Side-chain substitutions in a minibinder against a Xylariales methyltransferase

The binder covers a mixed surface of strands and loops on this Xylariales methyltransferase, where an exposed tryptophan and several aliphatic side chains lie among charged groups. Every structure and outcome here is computed, and none rests on a binding measurement.

Target sequence: MAAAAVASTTGLMGMWNGTKDGATDGFIDWASGSTNVHDPLEVKIEVEDIRTLEPQPDYEHNGYGIVKHKSSLTPEQFLAGNDPEGKKYIEDVYFKEVAELVKQVTGSDIVVPYVFRIRQNSMKAGEFAANKLSHAALPVAHVDRDAVTGEDGVREILSDQADELIKQGKRYAQVNIWRTIDQPIQKWPLCFINHSGVQGWSYDTHLARVYPSNDPRIAIRGEKKHDSVVKYDPGYKYHYVSRLDLDEALVFSSFDSDVTKVSPHGAFWDDASPLDAPTRRSIEVRCWVFFD

Starting binder, 77 residues: DFDFDFDFEDPEDYIDFFKELFDNWLELVKKNPSKSFLWTLGLMLMIFQNQWEEVDFFGEIEELLDEFEDKLDEILR

Here is the predicted structure of the unmutated complex.
Amino acid sequence: MAAAAVASTTGLMGMWNGTKDGATDGFIDWASGSTNVHDPLEVKIEVEDIRTLEPQPDYEHNGYGIVKHKSSLTPEQFLAGNDPEGKKYIEDVYFKEVAELVKQVTGSDIVVPYVFRIRQNSMKAGEFAANKLSHAALPVAHVDRDAVTGEDGVREILSDQADELIKQGKRYAQVNIWRTIDQPIQKWPLCFINHSGVQGWSYDTHLARVYPSNDPRIAIRGEKKHDSVVKYDPGYKYHYVSRLDLDEALVFSSFDSDVTKVSPHGAFWDDASPLDAPTRRSIEVRCWVFFD
Amino acid sequence: DFDFDFDFEDPEDYIDFFKELFDNWLELVKKNPSKSFLWTLGLMLMIFQNQWEEVDFFGEIEELLDEFEDKLDEILR
């Protein structure tokens, strides 16, 4: 029975719009801001509320979903994560909670949380511009890694174990756990892009690579990593979770060696967001996962 | 290929680099607050966060990023 209609909202998301010079890859000089990358394509999106979908998307089938989960950490303990002692507490306590949740959701015994990010101020400029839209610094749709940066990334963290499991042909993913710190999410919710309706979607066909420039100061850092920006396809569907609450978390694969399971994503400005709603405060943990 | 180990034991070196980078980005926005450059800045921020995700051992980079975003908001008001 479809007792209620699918609820949705609208917003804008930036996507790849090619290069000014016809090159396949994008390059950005961080020192000057010079780039061959075109302004992003502004995509008007209709974003369906996962809560109202039947069947509801879930991690196993879609590579993203909502899970019921309440952390033992208080908002104050999360927000202390920007301090060295608070960071250690998150790594010692919250990473264990995340590892257990990811094991339950994925069925994998190999789950390695390796980094977290706390966001509480990073969207202020976008919030100011959202009413006007003419000056928006809109987030672009992306995956966190493609096949190259995924393999490099898992080897950076799991070293020889990754080498061995990859040689065995094991599927692996970067799985993110994302939750609100203190208030239901009303601003800048995450949008997941469902690409199951896009024939032949792959990292090579629907992503563009953007490299930092060869600034000598950046070149000293070591191996350059590119980032992956999503190319538009009319076959995409867009999903989000309305008012994600403190007893919930989002689970999604920001990279998967099986491309049918990766979840391209990005924050978007929800046109229905009240301007006086609290600034979004969130924590994201990234985990490497090997599947049997 | 310029691959070599980043020195994570000396936070002063990369904190100074990131301060200079962020200050430079703020100056670029002041010179060109166009919609086009703001979208380029969004890409630069995304790339920065992915390139340096393992570097913030002491929370100082997150504090620098928070300051940058506060200053950016002041410029764009």

The binder's second helix makes most of the contacts, flanked by the first and third. Each step is compared with the parent, meaning the best design so far, and substitutions always refer to the binder.

Step 1 is F17T/Q51D/W52Q, and the modelled interface deteriorates. At the end of helix 2, Q51 and W52 both rest against target W30, and Q51 hydrogen bonds to the backbone of target K225. These contacts go, and D51 puts a negative charge near target D227, a likely penalty. Position 17 has no steady contact either way.

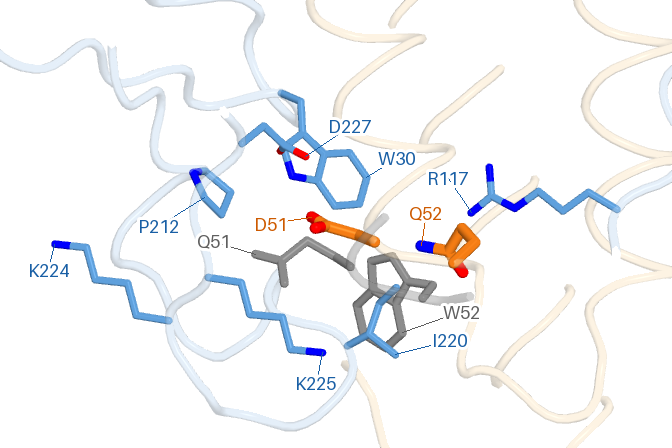
Q51D and W52Q near target W30, K225 and D227, with old side chains in gray, new ones in orange and target residues in blue. Here and below, any dashes link polar atoms that lie close in one sampled model; some don't hold up in repeat predictions, and the text doesn't count them.

Step 2, W39N/M46F, is predicted to boost binding. In helix 2, the bulky W39 spreads over target G14, P40, E42 and L138, whereas N39 keeps P40 and hydrogen bonds to target D39. A small amide plausibly suits this acidic patch. F46 retains the methionine's partners, target V140, H142 and D227, with a more rigid side chain. The binder also repositions, and neither substitution can take sole credit. This becomes the parent.

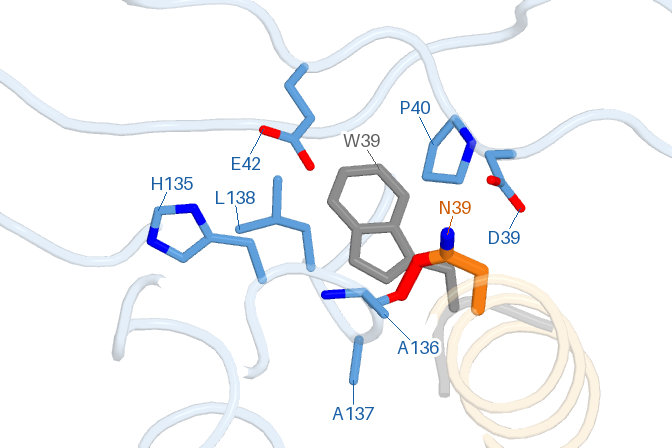
W39N beside target D39, P40 and E42.

With F4M/D73E in step 3, predicted binding holds level. The N-terminal loop loses most of its contact with target A31, while the longer E73 in helix 3 reaches target F128. The parent stays.

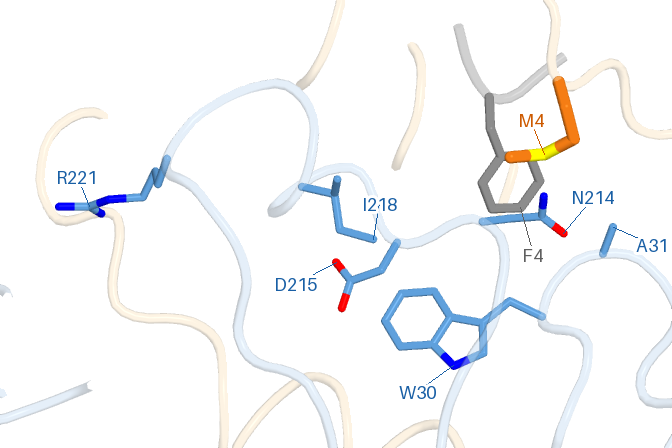
F4M near target W30 and A31.

Step 4, F4Q/D70E, also leaves the modelled interface about as good as before. Q4 lets go of target A31, and E70 loses the salt bridge to target K124. Binder F6, F8 and F17 settle against target R217, which may compensate.

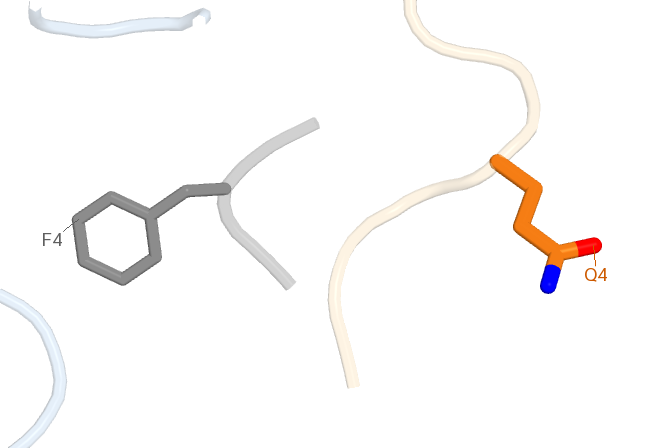
F4Q, with the old binder overlaid on the new pose and no target residue near enough to draw.

In step 5, F8L/L28F/F58H sharply diminishes predicted binding. L8 only grazes the target, F28 in helix 1 loses the leucine's contact with target S32, and H58 in helix 3 gives up the phenylalanine's packing against target R117 and I118. The binder moves, perhaps because it has lost support on both sides of helix 2.

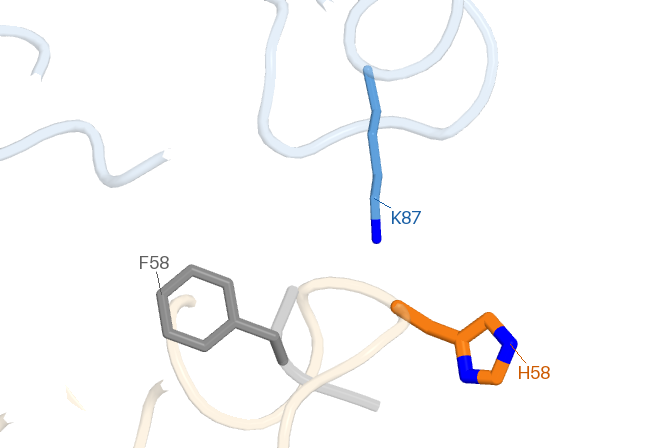
F58H near target K87, with the old binder overlaid on the new pose.

Step 6 brings F4M/L43F/I47Q, and the modelled interface improves. In the middle of helix 2, F43 keeps the leucine's contacts with target I28 and V37 and also reaches V140. Q47 still lies against target W30 and P212, but adds hydrogen bonds to W30 and to the backbone of target V210 and Y211. Isoleucine cannot satisfy such polar groups, so this site may be less hydrophobic than it looks. M4 has no steady contact, although binder D1 and F2 now engage target R217. All three substitutions pass into the new parent, their separate effects unknown.

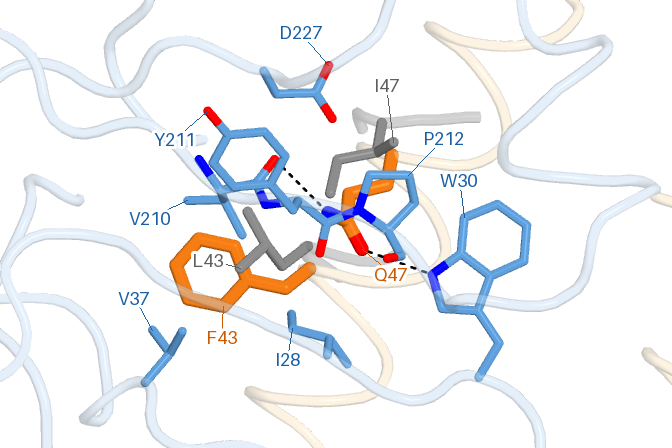
I47Q and L43F among target I28, W30, V37, V210, Y211 and P212.

For step 7, N39E/M44Q, predicted binding falls steeply. E39 replaces the hydrogen bond to target D39 with a like charge close to both D39 and E42, so repulsion is a reasonable suspect. Q44 finds the backbone of target G33 but loses the methionine's nonpolar contact with target W30.

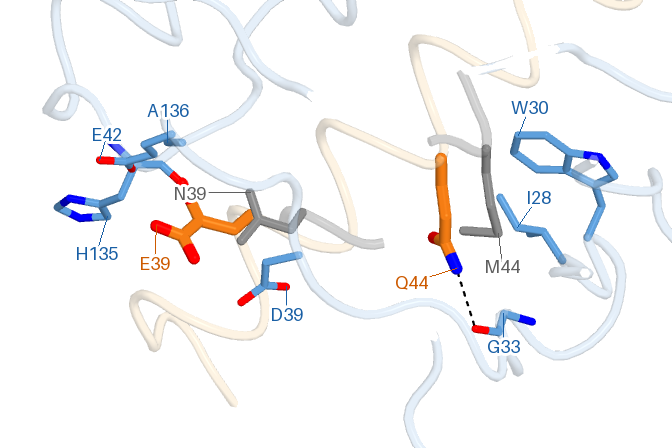
N39E and M44Q with target W30, G33, D39 and E42.

Step 8, F6W/E53G/V55Q, makes little difference to predicted binding. W6 leaves target R217, and G53, in the loop after helix 2, forfeits salt bridges to target R117, R119 and R286. Position 55 makes no steady contact in either form. The contacts do not explain why these losses cost so little.

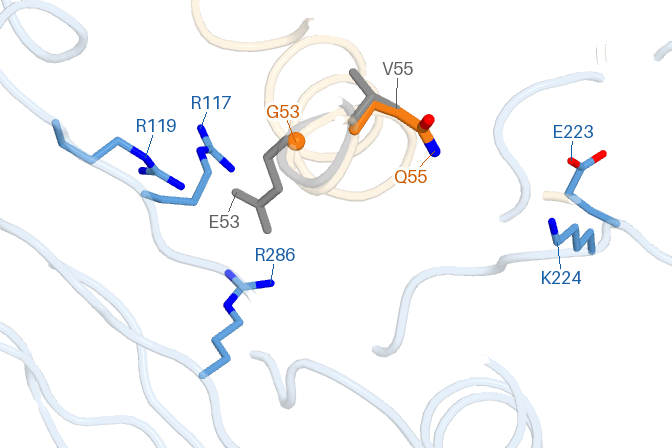
E53G and V55Q near target R117, R119 and R286.

The substitutions in step 9 are D3E/F37Y/E54L, and the modelled interface deteriorates badly. Loop residue E54 hydrogen bonds to target Y114 and pairs with target R145 and R286. L54 still touches Y114 and V115 and reaches target E156 and I157, but cannot balance the arginines, which may explain the drop. Positions 3 and 37 have marginal contact at most, though the binder as a whole moves.

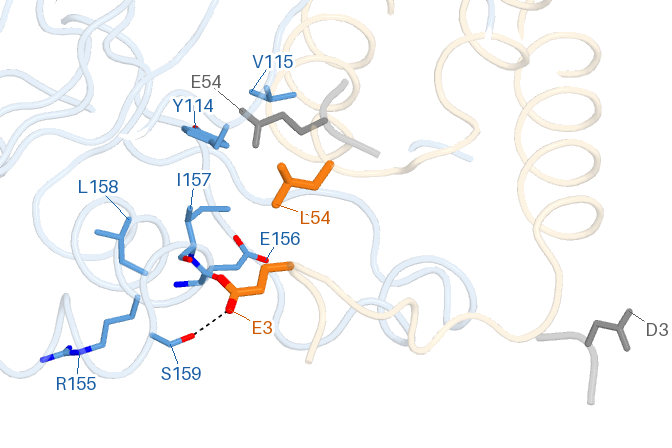
E54L and D3E, with target Y114, V115, E156 and I157.

Step 10, K35P/L38F/D56N, is predicted to diminish binding. It removes the salt bridges from K35 to target E42 and from D56 to target K87, while F38 meets target L133 just as leucine does. The lost charge pairs may matter, as may placing a proline at the start of helix 2.

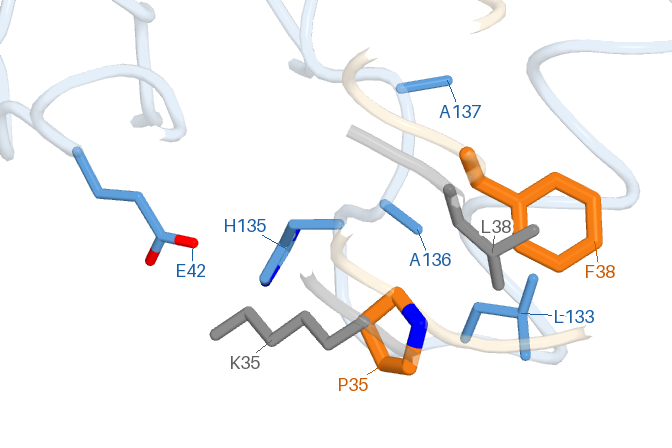
L38F and K35P near target E42, L133 and A136.

After F6M/F17Y/L76K in step 11, the modelled interface is neither better nor worse. M6 stays against target R217. Y17 in helix 1 keeps target R217 and I218 and adds a hydrogen bond to target D215, but binder Q47 loses its bond to the target V210 backbone. Position 76 remains peripheral.

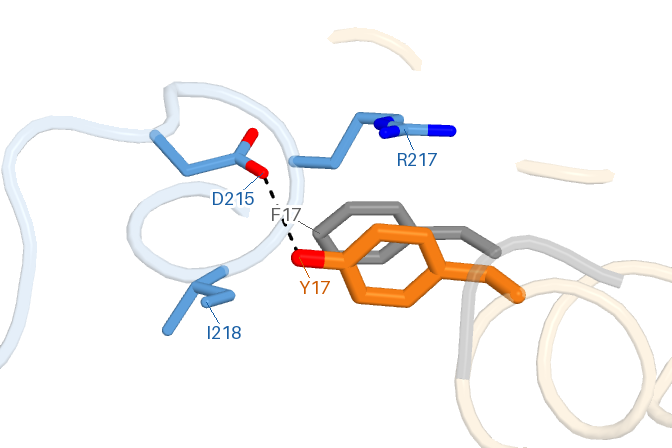
F17Y beside target D215, R217 and I218.

Step 12 pairs F37Y/N39V, and predicted binding drops heavily. V39 still touches target D39 and P40 but cannot hydrogen bond through its side chain, and valine is a poor helix former. Y37 only brushes target G33. Position 39 is the more obvious cause, but F37Y also appears in the large decline of step 9, so it may contribute.

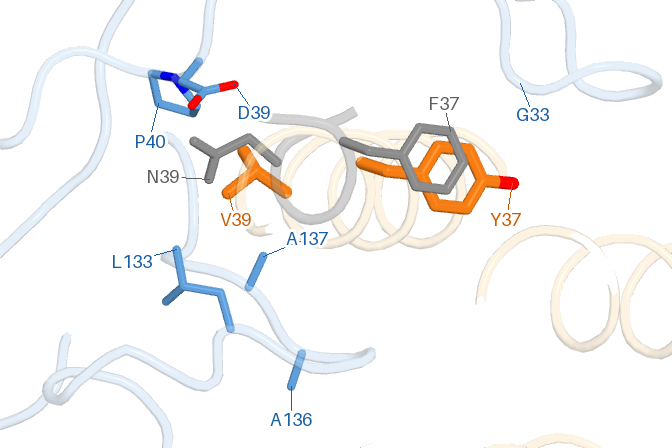
N39V and F37Y with target G33, D39 and P40.

With I15V/Q51H/F58Y in step 13, the modelled interface deteriorates. H51 exchanges a hydrogen bond to the target K224 backbone for bonds to the H226 backbone and D227. Y58 moves from target R117 to P84, and position 15 stays out of contact. As in step 5, replacing F58 breaks the R117 contact, which may outweigh the new bonds.

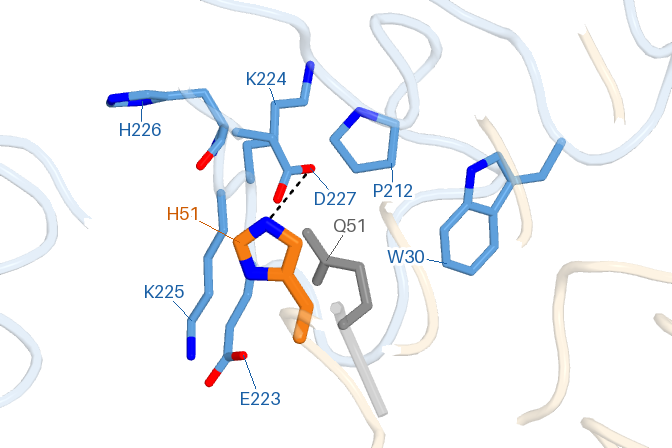
Q51H among target K224, K225, H226 and D227.

Step 14, F2M/K35H, has no clear effect on predicted binding. M2 keeps target R217 but loses P216. H35 gives up the salt bridge to target E42, while binder D70 gains one to target K124. The E42 pairing therefore looks dispensable, and is unlikely to explain step 10 alone.

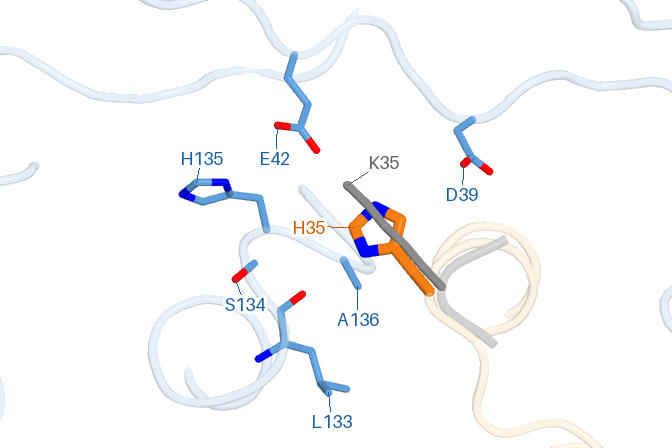
K35H near target D39, E42 and A136.

In step 15, S36K/Q47M is predicted to diminish binding greatly. K36 turns a hydrogen bond with target D39 into a salt bridge, which looks favorable on paper. M47 makes broad contact with target I28, W30, V210, D227 and V229, but loses the glutamine's hydrogen bonds. Together with step 6, this suggests that position 47 benefits from an amide, although K36 may share the blame.

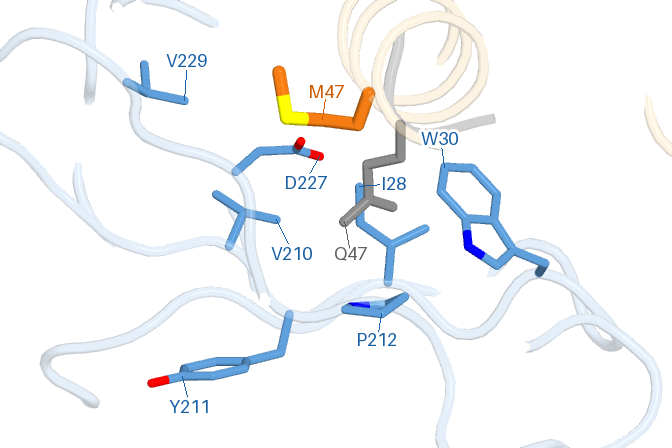
Q47M among target W30, V210, Y211, D227 and V229.

Step 16 is F2L/G42Y/L72F, and the modelled interface deteriorates severely. L2 loses target P216 and R217, and F72 loses a slight contact with target F128. In helix 2, G42 only skims target F128, whereas Y42 presses against target A125, G126 and A137 to P139. The added contact may really be crowding, at a position where glycine lets the helix lie close.

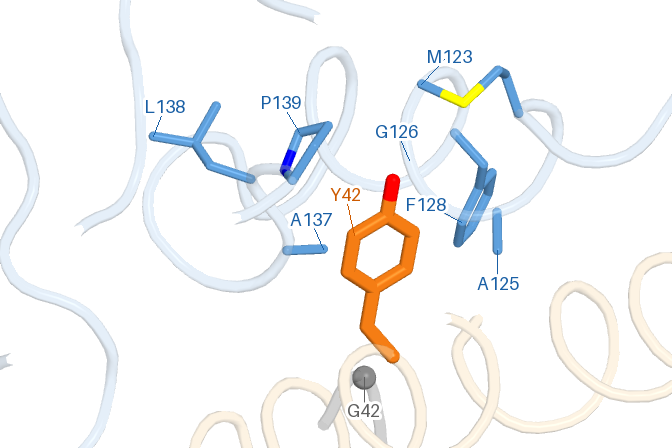
G42Y against target A125, G126, A137, L138 and P139.

The best design overall comes from step 6 and carries F4M/W39N/L43F/M46F/I47Q. It is predicted to bind far better than the start, with a confidently modelled interface.

Final sequence: DFDMDFDFEDPEDYIDFFKELFDNWLELVKKNPSKSFLNTLGFMLFQFQNQWEEVDFFGEIEELLDEFEDKLDEILR

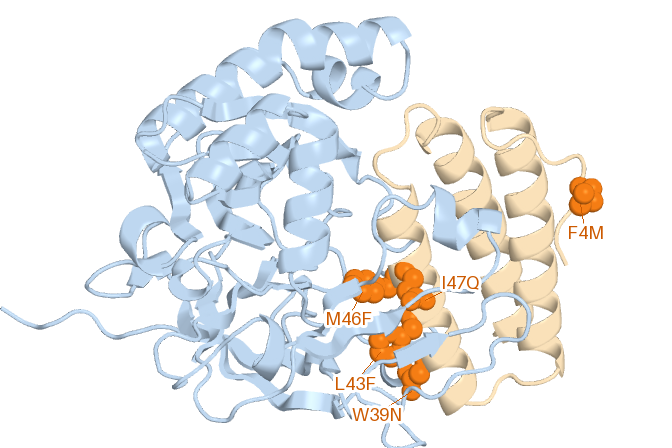
The final complex, with the target in pale blue, the binder in pale orange and side chains that differ from the start as orange spheres.

Because every step combines substitutions, the preferences at single positions are inferences. The predictions favor a second helix that mixes nonpolar packing with neutral hydrogen bonding. Binder F43 and F46 cover target I28, V37, V140 and H142, and M44 and F48 cover target W30. Amides suit binder position 39, facing target D39, and position 47, facing target W30 and the V210 and Y211 backbone. Beyond the helix, the predictions favor an acid at binder 54 for target R145 and R286, and phenylalanine at 58 against target R117. Binder positions 4 and 6 look tolerant, and the salt bridges from 35 and 53 seem optional. The choices to avoid are acids at binder 39 or 51 beside the target's own acids, nonpolar replacements at 39, 47 or 54, bulk at 42 and possibly tyrosine at 37.